Nanobody design against a Leuconostoc DUF3781 protein

The site on this DUF3781 domain-containing protein from Leuconostoc posed a mixed chemical problem. Its strands placed aliphatic and aromatic side chains among polar and charged ones, so a binder had to cover greasy surface without stranding a charge.

Target sequence: MTHELLKVIQSRVCYTDSVYQRVNKKLSRDMSPAQIEALVQRVLNNELTSILCQGKNYYIEDKIEDVVLTINRNNYRLITINKLQRTTK

Starting nanobody: QVQLVESGGGLVQPGGSLRLSCAASGSVSSLLRVGWYRQAPGEQRESVASMNAEGGTEYADSVKGRFTISRDNAKNTVALQMNSLKPEDTAVYYCHAAKIVNLDIKNYWGQGTQVTVSS

Co-folded model of the target and the binder:
Amino acid sequence: MTHELLKVIQSRVCYTDSVYQRVNKKLSRDMSPAQIEALVQRVLNNELTSILCQGKNYYIEDKIEDVVLTINRNNYRLITINKLQRTTK
Amino acid sequence: QVQLVESGGGLVQPGGSLRLSCAASGSVSSLLRVGWYRQAPGEQRESVASMNAEGGTEYADSVKGRFTISRDNAKNTVALQMNSLKPEDTAVYYCHAAKIVNLDIKNYWGQGTQVTVSS
Repeated sequence: MTHELLKVIQSRVCYTDSVYQRVNKKLSRDMSPAQIEALVQRVLNNELTSILCQGKNYYIEDKIEDVVLTINRNNYRLITINKLQRTTK
Repeated sequence: QVQLVESGGGLVQPGGSLRLSCAASGSVSSLLRVGWYRQAPGEQRESVASMNAEGGTEYADSVKGRFTISRDNAKNTVALQMNSLKPEDTAVYYCHAAKIVNLDIKNYWGQGTQVTVSS
């Protein structure tokens, strides 16, 4: 069930021009649009991801990439990406 | 705003067990992640155990097989069952929660509870 939802999100996710700058600011990185889209696809393809469905958004956590995606559940726009903020060992 | 209150710490002999409990002021089912961290004097705070929104768990290598995190959504509590305790488990243990607030991740911490394993 979570697996099928991830595939739907993966096929429908879309991007606004403003989201790329927002993602780089949130992650403190300097990625191209293509690199950001590749990151999103890696997260959505990861077997270990989890989804929290809350309000208008899906929140998709990936501990390998150490990020949380925020995707609007109505129009599938990527809203932002945050660091997962795990402690170091 | 999430308030977290730990309980169940104390003094225990090596090989003993303790169960830590964390009461949350809000719904634990709405949290992105809940967990337990610990900090020994002079050390950095480290993750011990965590549970994601779908119930998946993660443990530090040093506690795998000895500690078990659990969540009770009806009681809004998170627990850490600690078995086969060792002197190196001595630390202040903190309940932690991550919540999505206005497109950001907000982290909330309890006050901490002392666990002491005498050698």

All structures and outcomes were computed, and experiments might show different effects on binding. Numbering ran sequentially along each chain, not by an antibody scheme. Every variant was made by mutating the best nanobody so far, the current lead, and was compared with it.

1. The first variant changed glycine 56 to arginine, leucine 103 to phenylalanine and asparagine 107 to glutamine. Gly56 had no stable contact, Leu103 met the target's Ile79 and Asn82, and Asn107 hydrogen-bonded to its Gln85. The predicted loss was large. No reliable pose emerged, leaving the cause unclear.

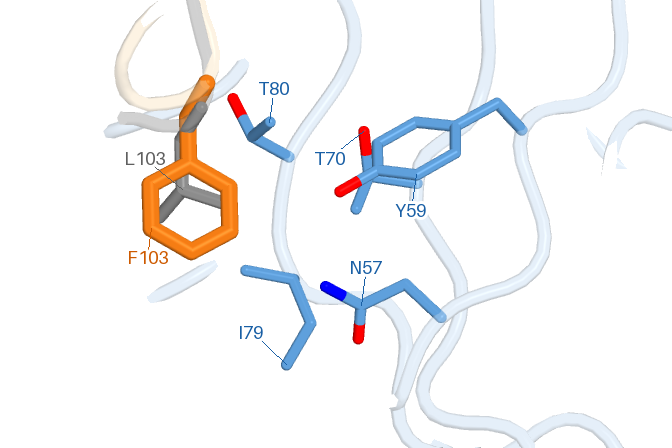
Leucine 103 to phenylalanine near target Ile79 and Thr80, with the old side chain gray, the new one orange and target residues blue. The close-ups each come from a single predicted structure, whose polar contacts are dashed; the discussion ignores those that don't recur across predictions.

2. Arginine 33 to histidine came with tyrosine 59 to histidine and aspartate 104 to phenylalanine. Arg33 and Asp104 formed salt bridges with the target's Glu61 and Lys26, while the binder's Tyr59 had no steady partner. This variant ranked far lower and could not be placed confidently. Removing both charge pairs was a plausible cause.

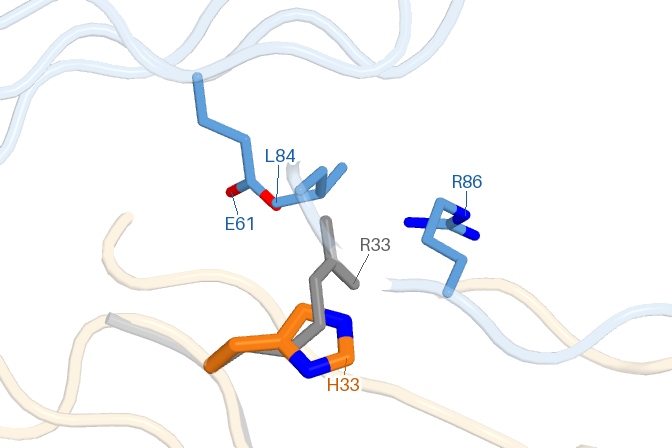
Arginine 33 to histidine, overlaid on the earlier pose, with target Glu61 and Arg86.

3. In CDR2, the mutations were asparagine 52 to leucine, glutamate 54 to phenylalanine and tyrosine 59 to phenylalanine. The first two lay against the target's Ser50, and Glu54 also hydrogen-bonded to its Ile51 backbone. A large predicted loss followed, with no dependable pose. Hydrophobic side chains may have suited this polar patch poorly.

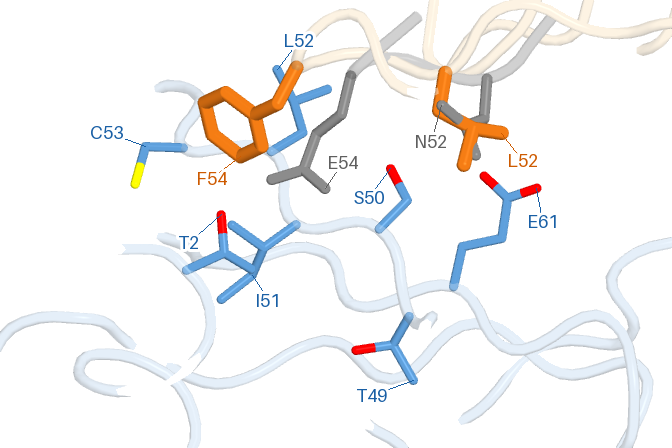
Glutamate 54 to phenylalanine and asparagine 52 to leucine, near target Ser50 and Ile51.

4. Threonine 57 to glutamine altered a residue with no lasting target contact. The ranking was essentially unchanged. Glutamine found no partner either, and the hydrogen bonds to the target's Ile51 and Gln85 dropped out at no evident cost.

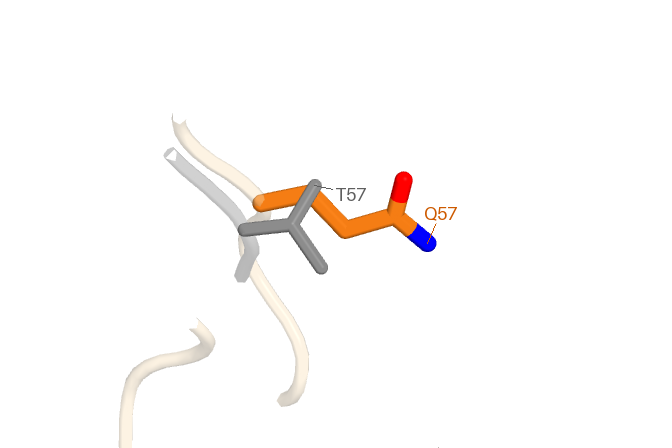
Threonine 57 to glutamine, with no target residue near enough to draw.

5. This variant combined leucine 31 to isoleucine, leucine 32 to valine and aspartate 104 to glutamate. Both leucines grazed the target's Leu52, Leu32 also brushed its Glu61 and Val68, and Asp104 paired with its Lys26. It ranked lower despite such conservative chemistry, and its uncertain pose offered no explanation.

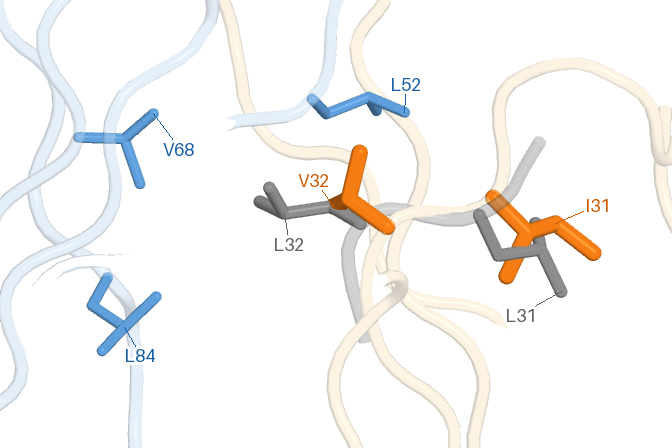
Leucine 32 to valine and leucine 31 to isoleucine, overlaid on the earlier pose, with target Leu52 and Val68.

6. Serine 30, which skimmed the target's Leu52 and Gln54, was changed to glutamine. Predicted binding stayed about level. The longer side chain still only skimmed the same pair, suggesting a tolerant position at the rim.

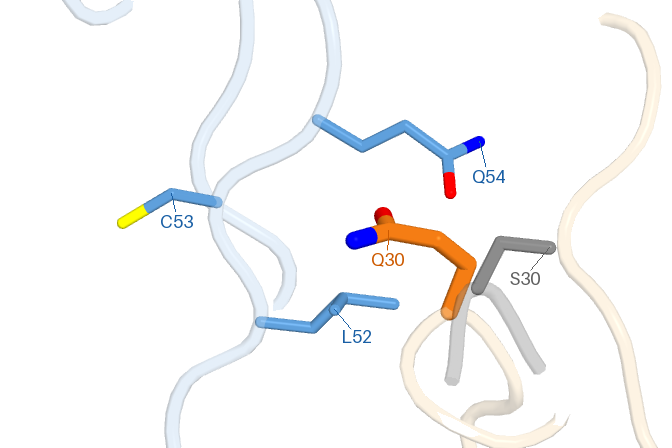
Serine 30 to glutamine, beside target Leu52 and Gln54.

7. Serine 29 to asparagine replaced a residue in faint contact with the target's Leu52. The prediction hardly moved. Asparagine made no steady contact, and the starting design remained the current lead.

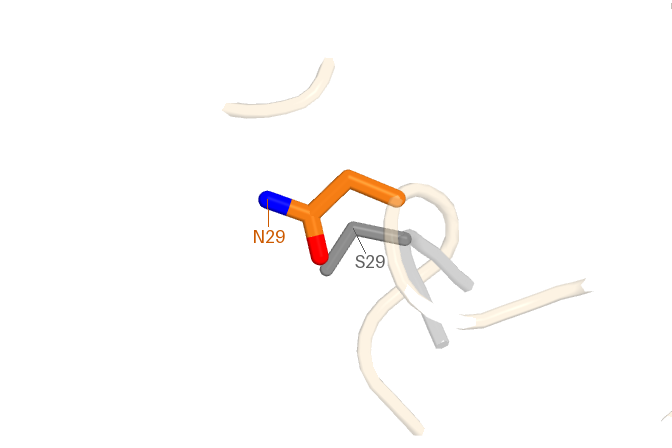
Serine 29 to asparagine, with no target residue within drawing range.

8. In CDR3, isoleucine 100 to proline was paired with isoleucine 105 to valine. Ile100 rested on the target's Tyr59, and Ile105 on its Val68 and Asn82. A large predicted gain made this the current lead. Pro100 covered both Leu52 and Tyr59 of the target, while Val105 kept the old partners. The binder's Leu32 settled onto Leu52 and Val68, although its Leu103 left Ile79. Proline restricts the backbone and may have held the loop in a favorable shape.

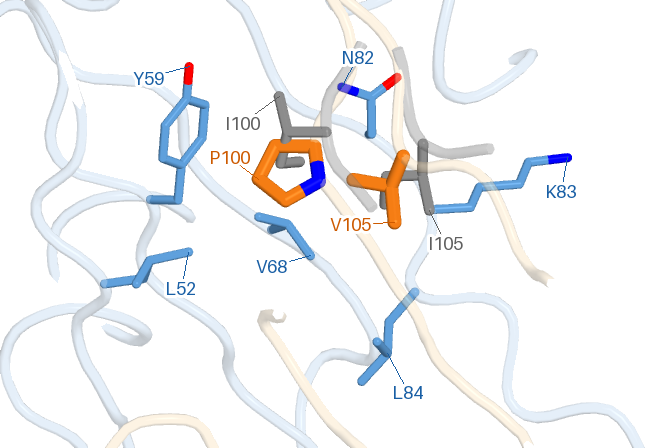
Isoleucine 105 to valine and isoleucine 100 to proline, with target Leu52, Tyr59, Val68 and Asn82.

9. Next came leucine 32 to isoleucine, alanine 98 to isoleucine and leucine 103 to glutamate. Leu32 lay on the target's Leu52, Glu61 and Val68, Ala98 had no stable contact, and the Leu103 backbone bonded to the target's Lys26 and Asn82. The variant ranked higher, and all three mutations were carried forward. Ile32 traded the target's Leu52 for its Tyr59, Ile98 reached its Leu84, and Glu103 lay against its Ile79 and Thr80 with a backbone bond to Thr70. New hydrogen bonds also joined binder Asn102 to target Tyr59 and binder Asp104 to target Asn82. CDR3 seemed better seated, though no single mutation could be credited.

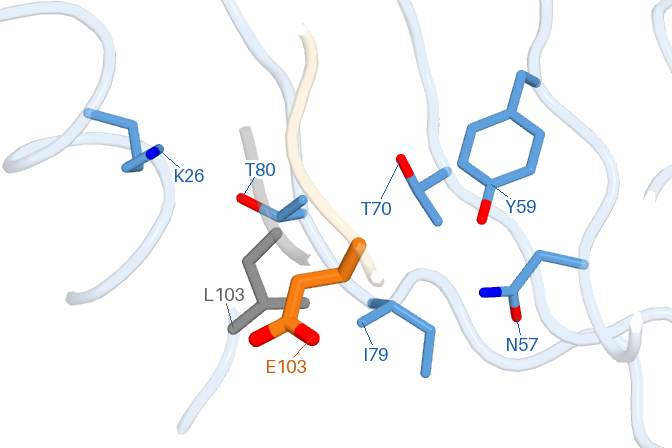
Leucine 103 to glutamate, among target Thr70, Ile79 and Thr80.

10. Leucine 31 to arginine changed a residue that only brushed the target's Leu52. The result was a predicted loss. Arginine made the same marginal contact, so the interface did not explain it; leucine may have supported CDR1 itself.

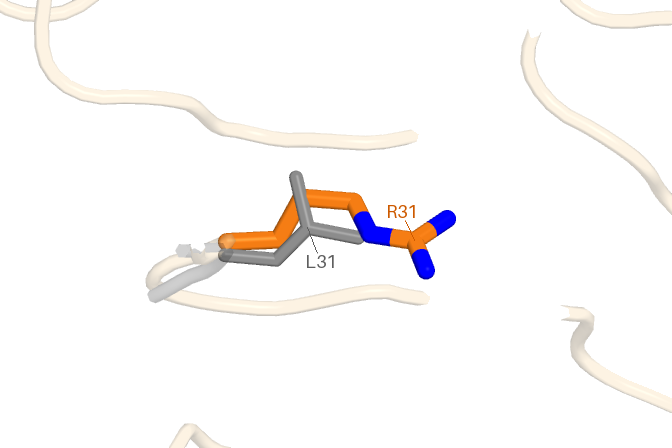
Leucine 31 to arginine, with no target residue close enough to show.

11. Serine 30 to tyrosine revisited the light contact with the target's Leu52 and Gln54. It ranked about even and was not kept. The ring packed against both residues, but extra contact at this rim apparently added little.

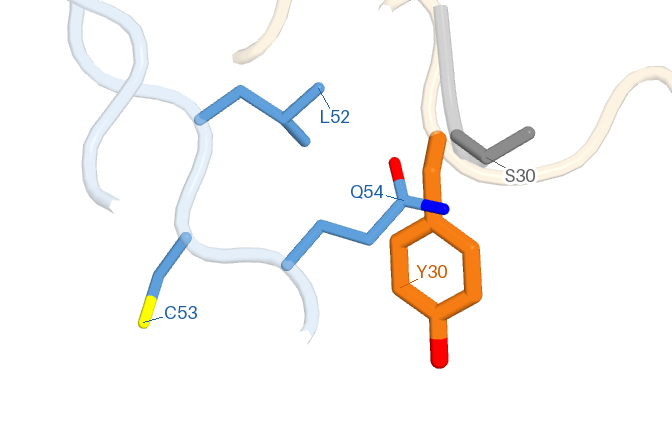
Serine 30 to tyrosine, next to target Leu52 and Gln54.

12. Leucine 31 to tryptophan accompanied glutamate 54 to aspartate. Leu31 grazed the target's Leu52, while Glu54 touched its Thr2 and Ser50 and hydrogen-bonded to Thr2 and the Ile51 backbone. The pair ranked lower. Tryptophan added no packing, and the shorter aspartate missed Ile51. That bond had vanished harmlessly before, so replacing Leu31 was at least as plausible a cause.

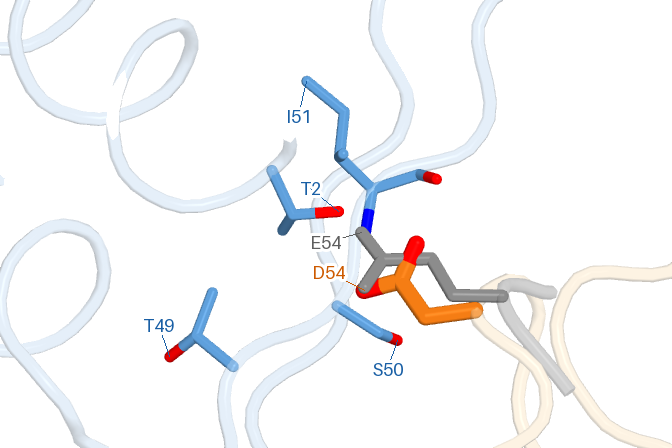
Glutamate 54 to aspartate, with target Thr2, Ser50 and Ile51.

13. Valine 105 to isoleucine restored the original residue where valine met the target's Val68 and Asn82. This gave a predicted gain and became the current lead. Isoleucine kept both contacts and added the target's Leu84, probably filling the hydrophobic patch more fully. By inference, proline had driven the gain in variant 8.

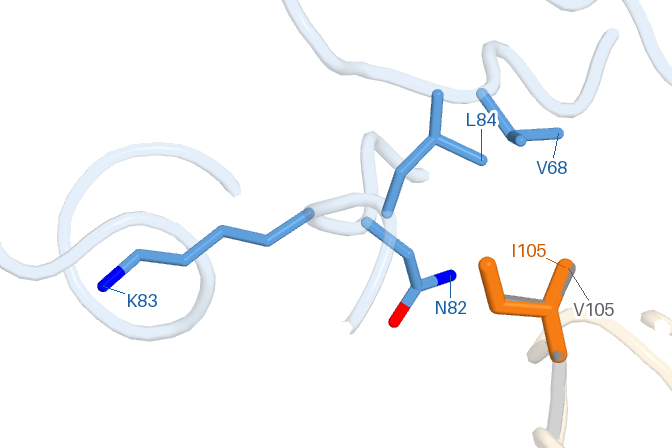
Valine 105 to isoleucine, against target Val68, Asn82 and Leu84.

14. Leucine 31 to methionine joined proline 100 to threonine and glutamate 103 to tyrosine. Leu31 skimmed the target's Leu52, Pro100 covered its Leu52 and Tyr59, and Glu103 met its Thr70, Ile79 and Thr80. The ranking fell steeply. Met31 stayed marginal, Thr100 lost Leu52, and the backbone at 103 switched back to the target's Lys26 and Asn82. The binder's Ile32 and Asn102 both lost the target's Tyr59, suggesting that the loops had shifted.

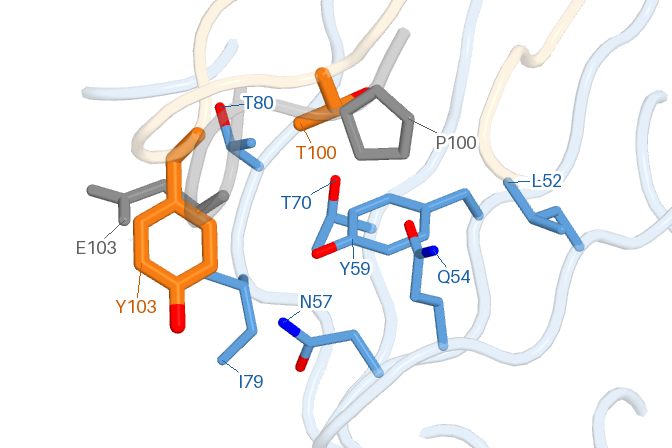
Glutamate 103 to tyrosine and proline 100 to threonine, with target Leu52, Tyr59, Thr70 and Ile79.

15. Aspartate 104 to tyrosine was tested alone. Aspartate held a salt bridge to the target's Lys26 and a hydrogen bond to its Asn82. Predicted binding weakened. Tyrosine leaned on Lys26 but made neither bond, so packing apparently could not replace a compact carboxylate.

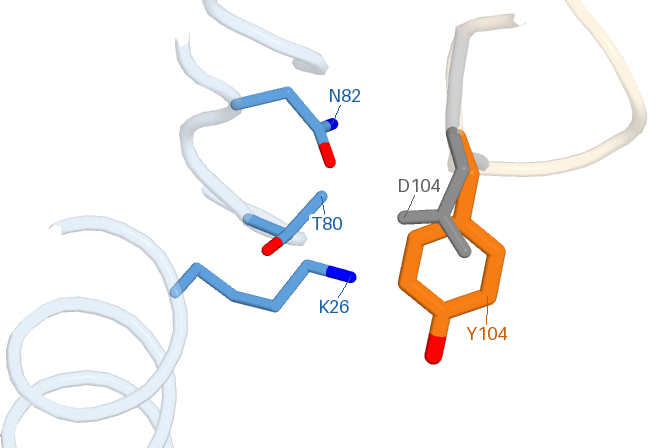
Aspartate 104 to tyrosine, near target Lys26 and Asn82.

16. Isoleucine 32 to leucine, proline 100 to isoleucine and glutamate 103 to leucine restored three starting residues. The outgoing trio spanned the target's Leu52, Tyr59, Glu61, Val68, Thr70, Ile79 and Thr80. The predicted loss was large. Leu32 kept only Val68, Ile100 only Tyr59, and Leu103 gave up Thr70 and Thr80. Ile98, the sole remaining mutation, evidently could not sustain the gains alone.

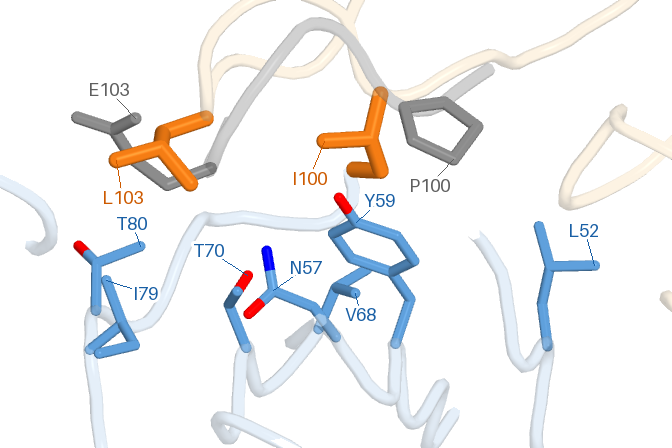
Glutamate 103 to leucine and proline 100 to isoleucine, with target Leu52, Tyr59, Thr70 and Thr80.

17. Serine 30 to arginine was combined with aspartate 104 to arginine and isoleucine 105 to alanine. Ser30 sat at the rim, Asp104 bonded to the target's Lys26 and Asn82, and Ile105 covered its Val68, Asn82 and Leu84. This variant ranked lower. Arg30 stayed peripheral, Arg104 put a positive charge beside Lys26, and Ala105 no longer reached Leu84. Repulsion and lost packing probably both contributed.

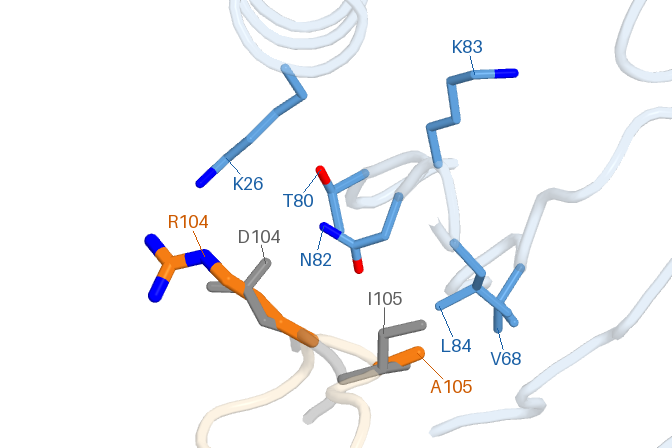
Aspartate 104 to arginine and isoleucine 105 to alanine, with target Lys26, Val68 and Leu84.

18. The mutations here were serine 30 to glycine, arginine 33 to lysine and asparagine 107 to aspartate. Ser30 grazed the target's Leu52 and Gln54, Arg33 paired with its Glu61 and lay against its Lys63, and Asn107 touched its Gln85. The variant ranked far lower. Lys33 kept the salt bridge and Asp107 gained one with the target's Arg86. Packing on its Lys63 and Thr80 was lost, but the contacts hardly accounted for so large a drop.

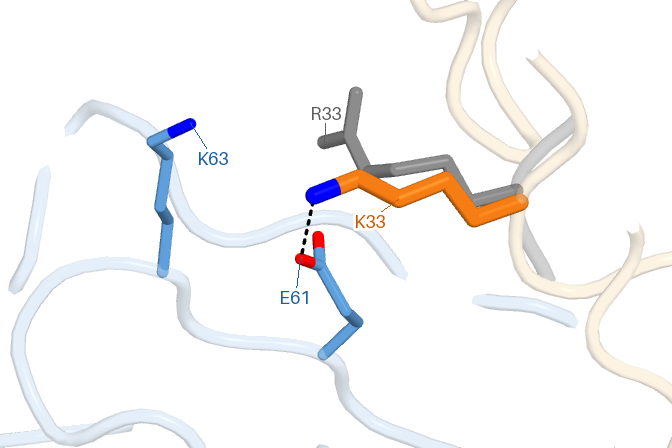
Arginine 33 to lysine, beside target Glu61 and Lys63.

Variant 13 was the best overall, ranking far above the start with a confidently modelled interface. It carried leucine 32 to isoleucine, alanine 98 to isoleucine, isoleucine 100 to proline and leucine 103 to glutamate.

Final nanobody: QVQLVESGGGLVQPGGSLRLSCAASGSVSSLIRVGWYRQAPGEQRESVASMNAEGGTEYADSVKGRFTISRDNAKNTVALQMNSLKPEDTAVYYCHAIKPVNEDIKNYWGQGTQVTVSS

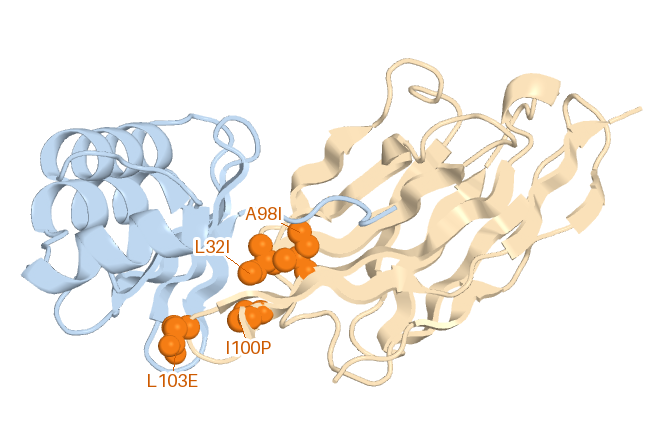
The final complex, with the target pale blue, the binder pale orange and side chains that differ from the start as orange spheres.

The predictions favored compact hydrophobic side chains over the target's Leu52, Tyr59, Val68 and Leu84, supplied by the binder's Pro100, Ile32 and Ile105. Around them they favored Asp104 facing the target's Lys26 and Asn82, Arg33 facing its Glu61, and Glu103 along its Thr70, Ile79 and Thr80. In CDR2, polar Asn52 and Glu54 covered the target's Ser50, and Glu58 paired with its Lys63. The clearest single-mutation evidence supported isoleucine at 105, aspartate at 104 and leucine at 31; the other preferences rested on combined mutations or modelled contacts.

The predictions argued against shrinking binder residue 105, removing or reversing the charge at 104, giving up Pro100 and Glu103 together, making CDR2 greasier, or replacing Leu31 despite its slight contact. The substitutions tested singly at binder positions 29, 30 and 57 offered no predicted benefit.